# A nanobody against a bacterial phenylacetic acid degradation protein

A histidine sits on an exposed β-strand of our target, a bacterial phenylacetic acid degradation protein, offering its ring to an incoming binder. The site also includes a valine, a phenylalanine, several charged side chains and a largely polar loop. Our binder is a 115-residue nanobody. Every structure and binding outcome here is a computational prediction, and none comes from an assay.

Target sequence: MDGSGFFAKIVRGELPQAPIATLLGWKFVDFDAEQQVIKVEMQARPEFLNPAGLIHGGMLAAMLDETLSPALAATLGPGEFAPTLEIKVNFVSPAKVGRIFGTGRIVSRGRSICFLEGQLHDEQATLLATGSATSKIGRSR

Starting nanobody: QLQLVESGGGLVQAGGSMRLSCAASRNVRIDVMGWHRQAPGKQRELVAKILDDYTYYADSVKGRFTISRDNTKNTVYLQMNSLKVEDTAVYYCAAEPFLSPDDYWGQGTQVTVSS

Folding the sequences together gives this model.
């Protein structure tokens, strides 16, 4: 992980994480720079339940975005940012309140466009969701 | 491509212990790995799964079996303690590779628990 980017500073506690990460109980677990794979942990909270008593698909999509975006963020240098342009999610198994594990990978990184893929699992290693995302790398001036 | 080879099966007395090993042909650190078993005349059933440090066990083996891995050897283990005759089965190593729609299976190893 590049030690000079904003993501490394968040992981080291030198910058505050975003409020959405706090809402999701987001925690950094590991980044494998060789495979470009990130692992994160999050919390599916009772406030995320739909009327059927299962975690709302939109909240799983948010958790997946908070899995994929950090995979790219871990590689960004100073002044770079990478908003998500598109995310697609397949909901494979119903999710309940509890810990959610995210694994994300950079599939391809061009000059400004990055493609990512990832998955969410529960505490029993059940696959909950798969997804892909497109992000655009920009630079603040 | 992923190949899985089980070893360590055999005959054991009830109440005994046995350790199964599953050697993978590549690094499986980011994959879900597991053990299933199939007793004669029964459907194959999940025994245990592992993803990173998180584990799942079927109720019938909870507290008696432990799944673990050694990523430096690309190997997954199943430690089986307090074995019962009902644990007699062919045990299969399985992989659910990251971002792959297909599961991979070993050839299986026979475990026989005698009374």
């Amino acid at each position: 992980m590049d030690g000079s980017g904003f993501f490394a500073k968040i992981v080291r506690g030198e910058l505050p994480q975003a409020p959405i990460a706090t809402l999701l109980g987001w925690k950094f677990v590991d980044f494998d720079a060789e495979q470009q794979v990130i692992k994160v942990e999050m919390q599916a909270r009772p406030e995320f339940l739909n009327p059927a008593g299962l975690i709302h698909g939109g909240m799983l999509a948010a958790m997946l975005d908070e899995t994929l975006s950090p995979a790219l963020a871990a590689t960004l240098g100073p002044g770079e940012f990478a908003p998500t342009l598109e995310i697609k999610v397949n909901f494979v198994s119903p999710a309940k309140v509890g810990r959610i594990f995210g694994t994300g990978r950079i599939v391809s990184r061009g000059r400004s466009i990055c493609f990512l893929e990832g998955q969410l699992h529960d505490e029993q290693a059940t696959l909950l969701a798969t997804g892909s995302a497109t992000s655009k790398i920009g630079r603040s001036r | 491509q992923l190949q899985l080879v089980e070893s360590g099966g055999g005959l054991v007395q009830a109440g005994g212990s046995m350790r199964l090993s599953c050697a993978a042909s590549r690094n499986v650190r980011i994959d879900v790995m597991g053990w299933h078993r199939q007793a004669p005349g029964k459907q194959r059933e999940l025994v245990a799964k592992i993803l990173d440090d998180y584990t799942y066990y079927a109720d019938s083996v909870k507290g008696r079996f432990t799944i673990s891995r050694d990523n430096t050897k690309n190997t997954v283990y199943l430690q089986m303690n307090s074995l019962k005759v009902e644990d007699t089965a062919v045990y299969y190593c399985a992989a659910e590779p990251f971002l792959s729609p297909d599961d991979y299976w070993g050839q299986g190893t026979q475990v026989t628990v005698s009374s």

Numbering is sequential along each chain and follows no antibody scheme. In the binder's CDR1, Arg29 pairs with target aspartates, while Ile30 and Val32 rest on target Val37 and His121. CDR2 meets target Lys39, Glu41, Phe101, His121 and the loop after it. In CDR3, Phe98 and Leu99 lie across the target's strands. Each mutant is made from the best design so far, called the parent sequence.

## 1. Tyrosine in place of both Arg29 and Lys49

The modeled complex suggests that tyrosines in place of binder Arg29 and Lys49 greatly loosen binding. In the parent, Arg29 forms salt bridges with target Asp30 and Asp32, and Lys49 lies against target Ala125. Two positive charges disappear together, and the mutant has no reliable pose to show which matters.

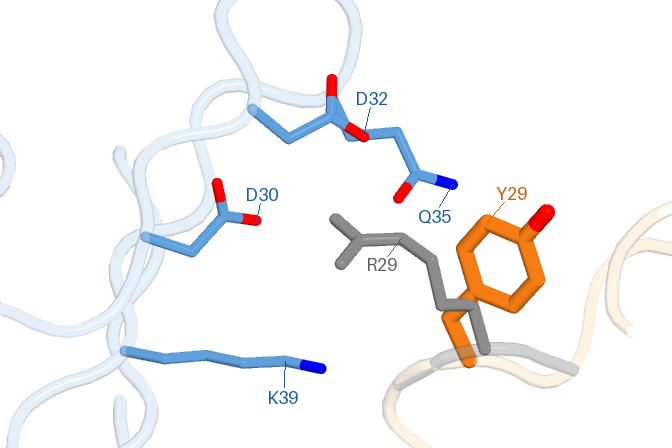
Tyrosine (orange) in place of Arg29 (gray), overlaid on the parent's pose, with target Asp30, Asp32 and Lys39 (blue). Throughout, dashed lines are the polar contacts of just the one model drawn; the text follows the consensus of the predictions, so the two can differ.

## 2. Tryptophan in place of Phe98

Relative to the parent sequence, a binder with tryptophan in place of Phe98 probably binds far worse. The phenyl ring covers target Thr103, Gly104, Arg105, Gly118 and Gln119. Glycines let a ring approach the backbone closely, and the larger indole may not fit, although its placement is uncertain.

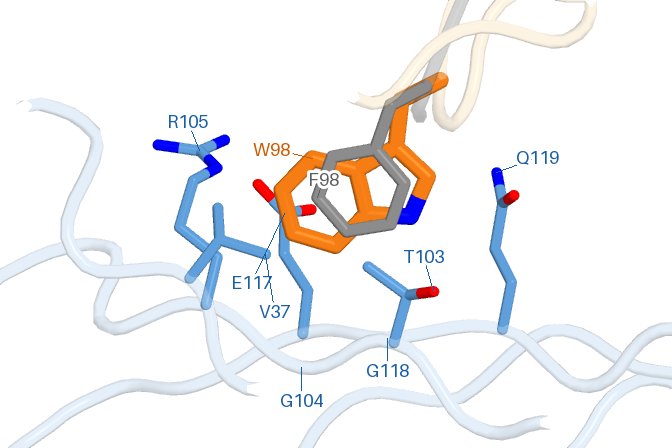
Tryptophan in place of Phe98, with target Thr103, Gly104, Arg105, Gly118 and Gln119.

## 3. Arginine in place of Lys49

With arginine in place of binder Lys49, predicted binding is sharply reduced. The charge is preserved, yet no dependable pose emerges. Perhaps the space beside target Ala125 suits lysine's slender chain better than a broad guanidinium group.

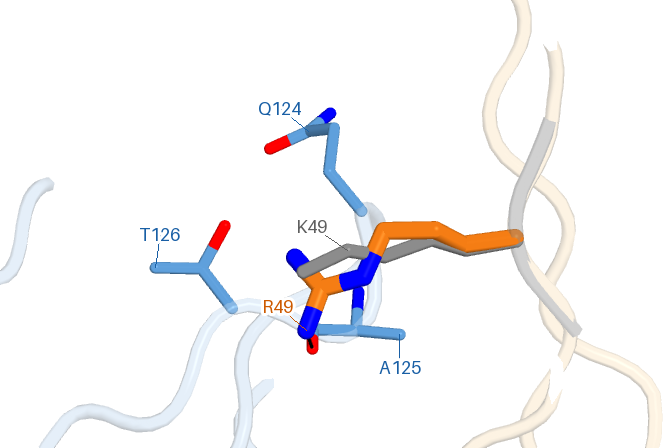
Arginine in place of Lys49, with target Gln124, Ala125 and Thr126.

## 4. Proline in place of Leu51

Swapped into the parent sequence, proline in place of Leu51 severely impairs modeled binding. Leucine supplies a nonpolar surface for target His121. The new contacts cannot be assigned, but proline has less reach and restricts the backbone, so it may also distort CDR2.

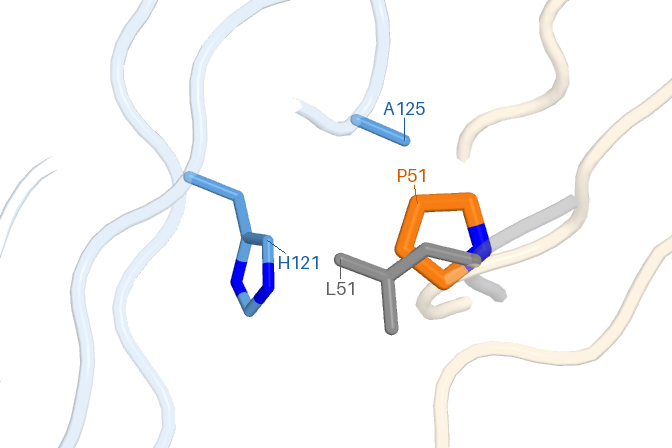
Proline in place of Leu51, with target His121 and Ala125.

## 5. Valine in place of both Ile30 and Leu99

Take valines in place of binder Ile30 and Leu99. The computed verdict is a large loss. Ile30 touches target Val37, and Leu99 spans target Glu117, Gly118 and Gln119. Shortening both plausibly weakens this packing, but the mutant's geometry is unresolved and neither mutation is tested alone.

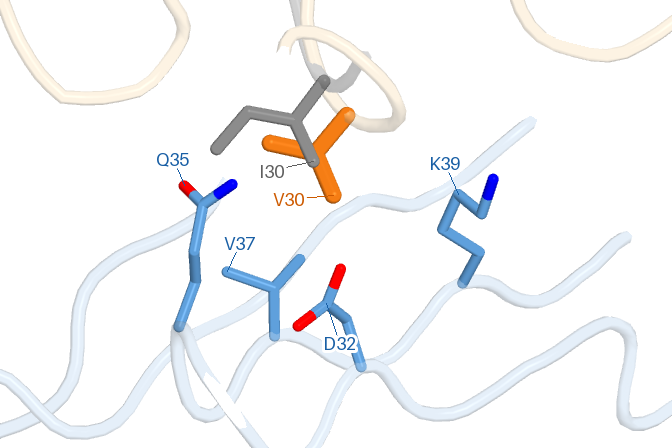
Valine in place of Ile30, with target Gln35, Val37 and Lys39.

## 6. Glutamine in place of Thr55, phenylalanine in place of Leu99

All told, the mutant with glutamine in place of Thr55 and phenylalanine in place of Leu99 is predicted to bind much more weakly. Thr55 only grazes target Glu123, whereas Leu99 sits against a target strand. Crowding by the new ring is therefore a reasonable guess, though no trustworthy pose supports it.

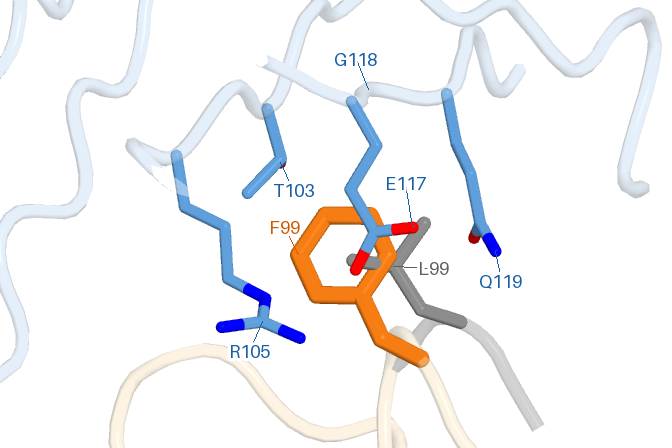
Phenylalanine in place of Leu99, with target Arg105, Glu117, Gly118 and Gln119.

## 7. Histidine in place of Arg29, glutamine in place of Phe98

Modeling suggests that histidine in place of binder Arg29, with glutamine in place of Phe98, loosens binding drastically. The complex is poorly defined, so we reason from chemistry. Mostly neutral histidine is unlikely to keep arginine's salt bridges, and glutamine lacks the ring that covers target Thr103 and its neighbors. Either could contribute.

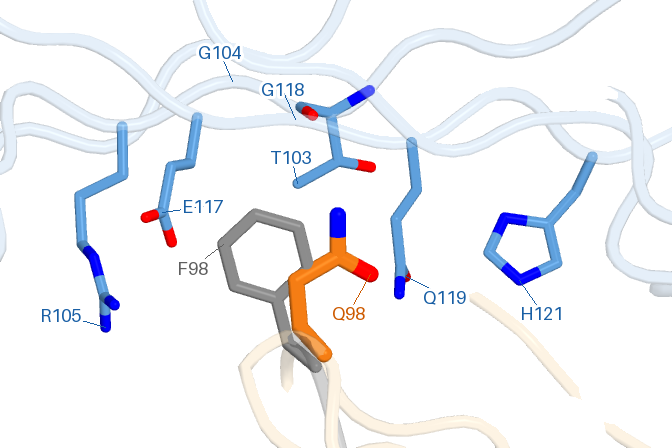
Glutamine in place of Phe98, overlaid on the parent's pose, with target Thr103, Arg105 and Gln119.

## 8. Tyrosine in place of Arg29, valine in place of Tyr54

Compared with the parent sequence, a binder with tyrosine in place of Arg29 and valine in place of Tyr54 is expected to bind about the same. Tyr29 gives up the salt bridges but hydrogen-bonds to target Asp30, lies against Asp32, Val37 and Lys39, and makes a backbone hydrogen bond with that lysine. Val54 loses the hydrogen bond to target Glu41, keeps Phe101 and adds Glu123.

Elsewhere, binder Ile30, Lys49 and Asp52 gain contacts while CDR3 loses some. These changes may simply cancel, and the starting design remains the parent.

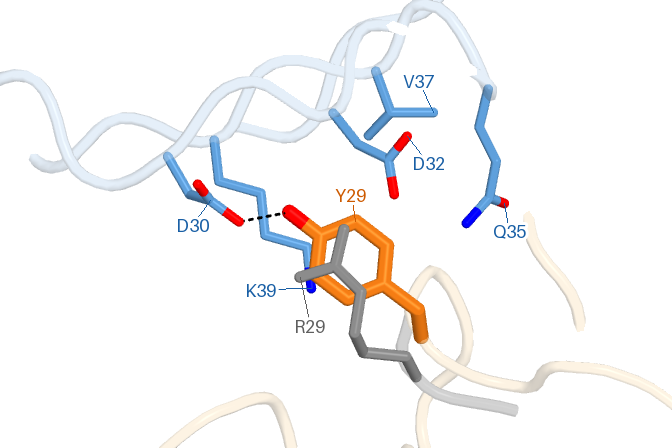
Tyrosine in place of Arg29, with target Asp30, Asp32, Val37 and Lys39.

## 9. Tryptophan in place of Tyr54

With tryptophan in place of binder Tyr54, computed binding falls steeply. Tyrosine leans on target Phe101 and hydrogen-bonds to Glu41. The mutant cannot be placed with confidence, but since the previous mutant tolerates losing that bond, added bulk seems the likelier problem.

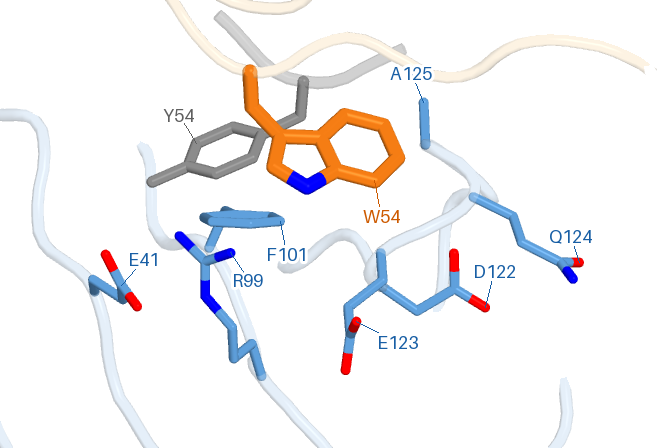
Tryptophan in place of Tyr54, with target Glu41, Phe101 and Glu123.

## 10. Phenylalanine in place of Lys49, asparagine in place of Asp52

Introduced into the parent sequence, phenylalanine in place of Lys49 and asparagine in place of Asp52 badly impair predicted binding. Neutral asparagine cannot keep the salt bridge to target Lys39, and phenylalanine may be too wide beside target Ala125. Without a credible pose, we cannot separate these effects.

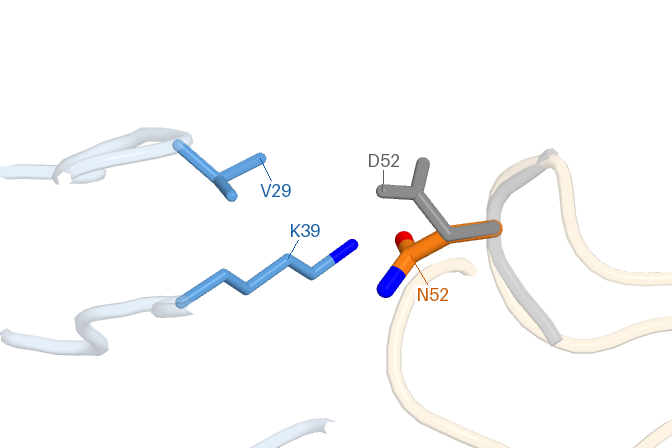
Asparagine in place of Asp52, overlaid on the parent's pose, with target Val29 and Lys39.

## 11. Leucine in place of Ile30, asparagine in place of Tyr56

Take leucine in place of binder Ile30 and asparagine in place of Tyr56. The computed verdict is a gain, and this mutant becomes the parent sequence. Each position keeps its partner, Leu30 on target Val37 and Asn56 on target Gln124. Binder Asp52 adds packing against target Lys39, while Phe98 loses touch with target Gly118. These modest shifts do not clearly explain the gain, and the credit belongs to the pair.

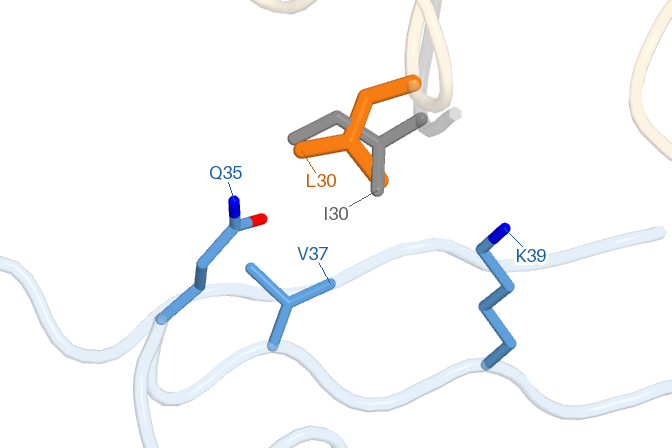
Leucine in place of Ile30, with target Gln35, Val37 and Lys39.

## 12. Phenylalanine in place of Arg29, isoleucine in place of Val32

Overall, the mutant with phenylalanine in place of Arg29 and isoleucine in place of Val32 is expected to bind far more weakly. In the new parent, Arg29 pairs with target Asp32, and Val32 only brushes target His121 and Ala125. Phenylalanine offers neither a charge nor tyrosine's hydroxyl, which may matter, but the pose is too uncertain to tell.

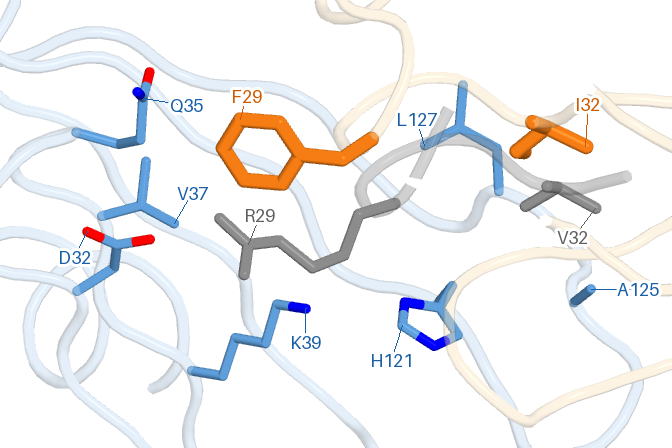
Phenylalanine in place of Arg29 and isoleucine in place of Val32, with target Asp32, Val37, His121 and Ala125.

## 13. Tyrosine in place of Thr55, arginine in place of Glu96

The modeled complex suggests that tyrosine in place of binder Thr55 and arginine in place of Glu96 loosen binding. Both positions stay peripheral. Tyr55 skims target Gln124 as well as Glu123, and position 96 trades a faint contact with target Ala125 for one with Leu127. Binder Tyr54, Phe98 and Leu99 actually gain packing, so the contacts do not account for the loss.

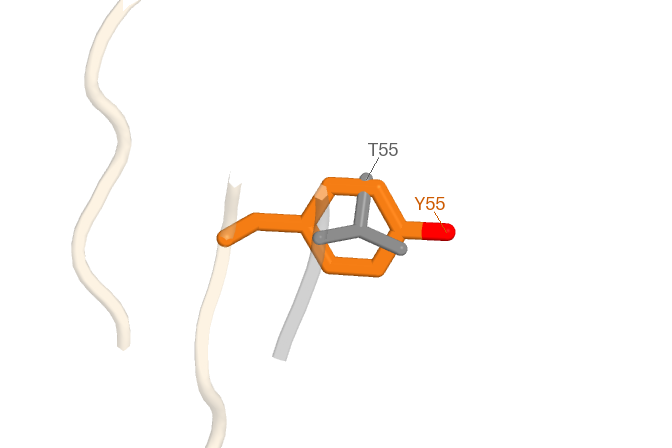
Tyrosine in place of Thr55, with no target residue near enough to draw.

## 14. Serine in place of Arg29, isoleucine in place of Val32

Relative to the parent sequence, a binder with serine in place of Arg29 and isoleucine in place of Val32 is predicted to bind worse. Ile32 settles against target Ala125, but Ser29 loses the salt bridge to target Asp32 and scarcely reaches Gln35. Binder Leu99 also leaves target Gln119. The losses apparently outweigh the new packing, and the parent stands.

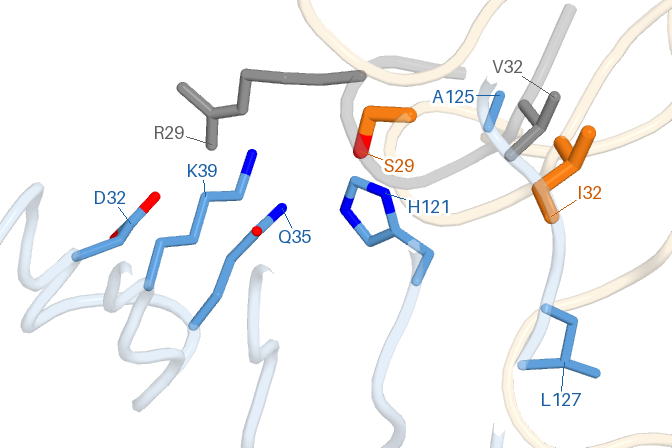
Serine in place of Arg29 and isoleucine in place of Val32, with target Asp32, Gln35, His121 and Ala125.

## 15. Asparagine in place of Tyr54

With asparagine in place of binder Tyr54, predicted binding is greatly enhanced, and the mutation is kept. In this parent, Tyr54 touches target Phe101 but no longer hydrogen-bonds to Glu41. Asn54 retains Phe101 and adds target Glu123.

A smaller residue may let CDR2 fit the target's loop better, consistent with the tryptophan result. Valine reaches the same partners in mutant 8 without a net gain, so polarity may help too, although that mutant also differs at other positions.

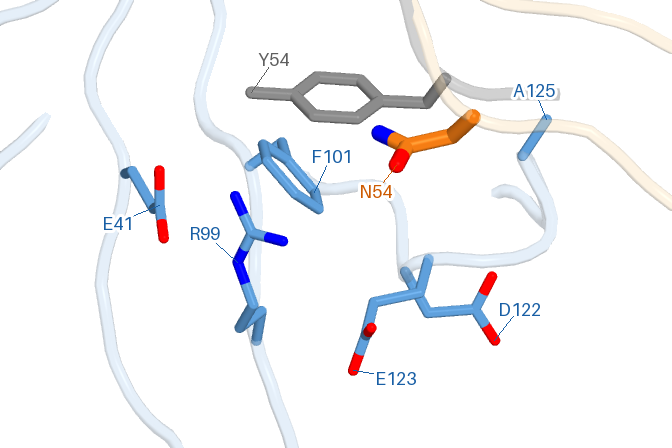
Asparagine in place of Tyr54, with target Glu41, Phe101 and Glu123.

## What this target wants from a binder

The best design is mutant 15, which carries leucine in place of Ile30 and asparagine in place of both Tyr54 and Tyr56. It is predicted to bind far better than the start, and its interface is modeled with confidence.

Final nanobody: QLQLVESGGGLVQAGGSMRLSCAASRNVRLDVMGWHRQAPGKQRELVAKILDDNTNYADSVKGRFTISRDNTKNTVYLQMNSLKVEDTAVYYCAAEPFLSPDDYWGQGTQVTVSS

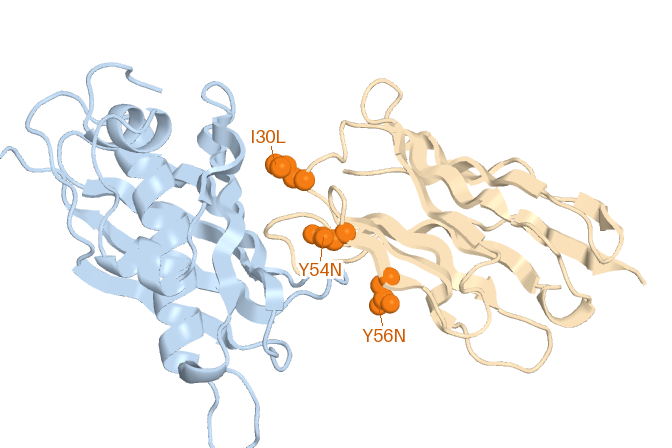
The final complex, with the target pale blue, the binder pale orange and side chains that differ from the start as orange spheres.

The predictions favor moderately sized hydrophobic side chains over the target's strands. Binder Leu30 meets target Val37, Leu51 meets His121, Phe98 covers Thr103 and Gln119, and Leu99 spans Arg105 and Glu117 through Gly118 to Gln119.

Around these, they favor charged residues with specific partners: binder Arg29 for target Asp32 and Gln35, Asp52 for Lys39, and Lys49 for the backbone of Ala125. Facing target Phe101, Glu123 and Gln124, they favor compact polar residues at binder positions 54 and 56, with the clearest evidence at 54.

The predictions argue against tryptophan at binder position 54 or 98, arginine at 49 and proline at 51. Less certainly, because the evidence comes from paired mutations, they also discourage resizing Leu99, neutralizing Asp52, putting an aromatic ring at 49, or leaving position 29 without a polar link to the target's aspartates.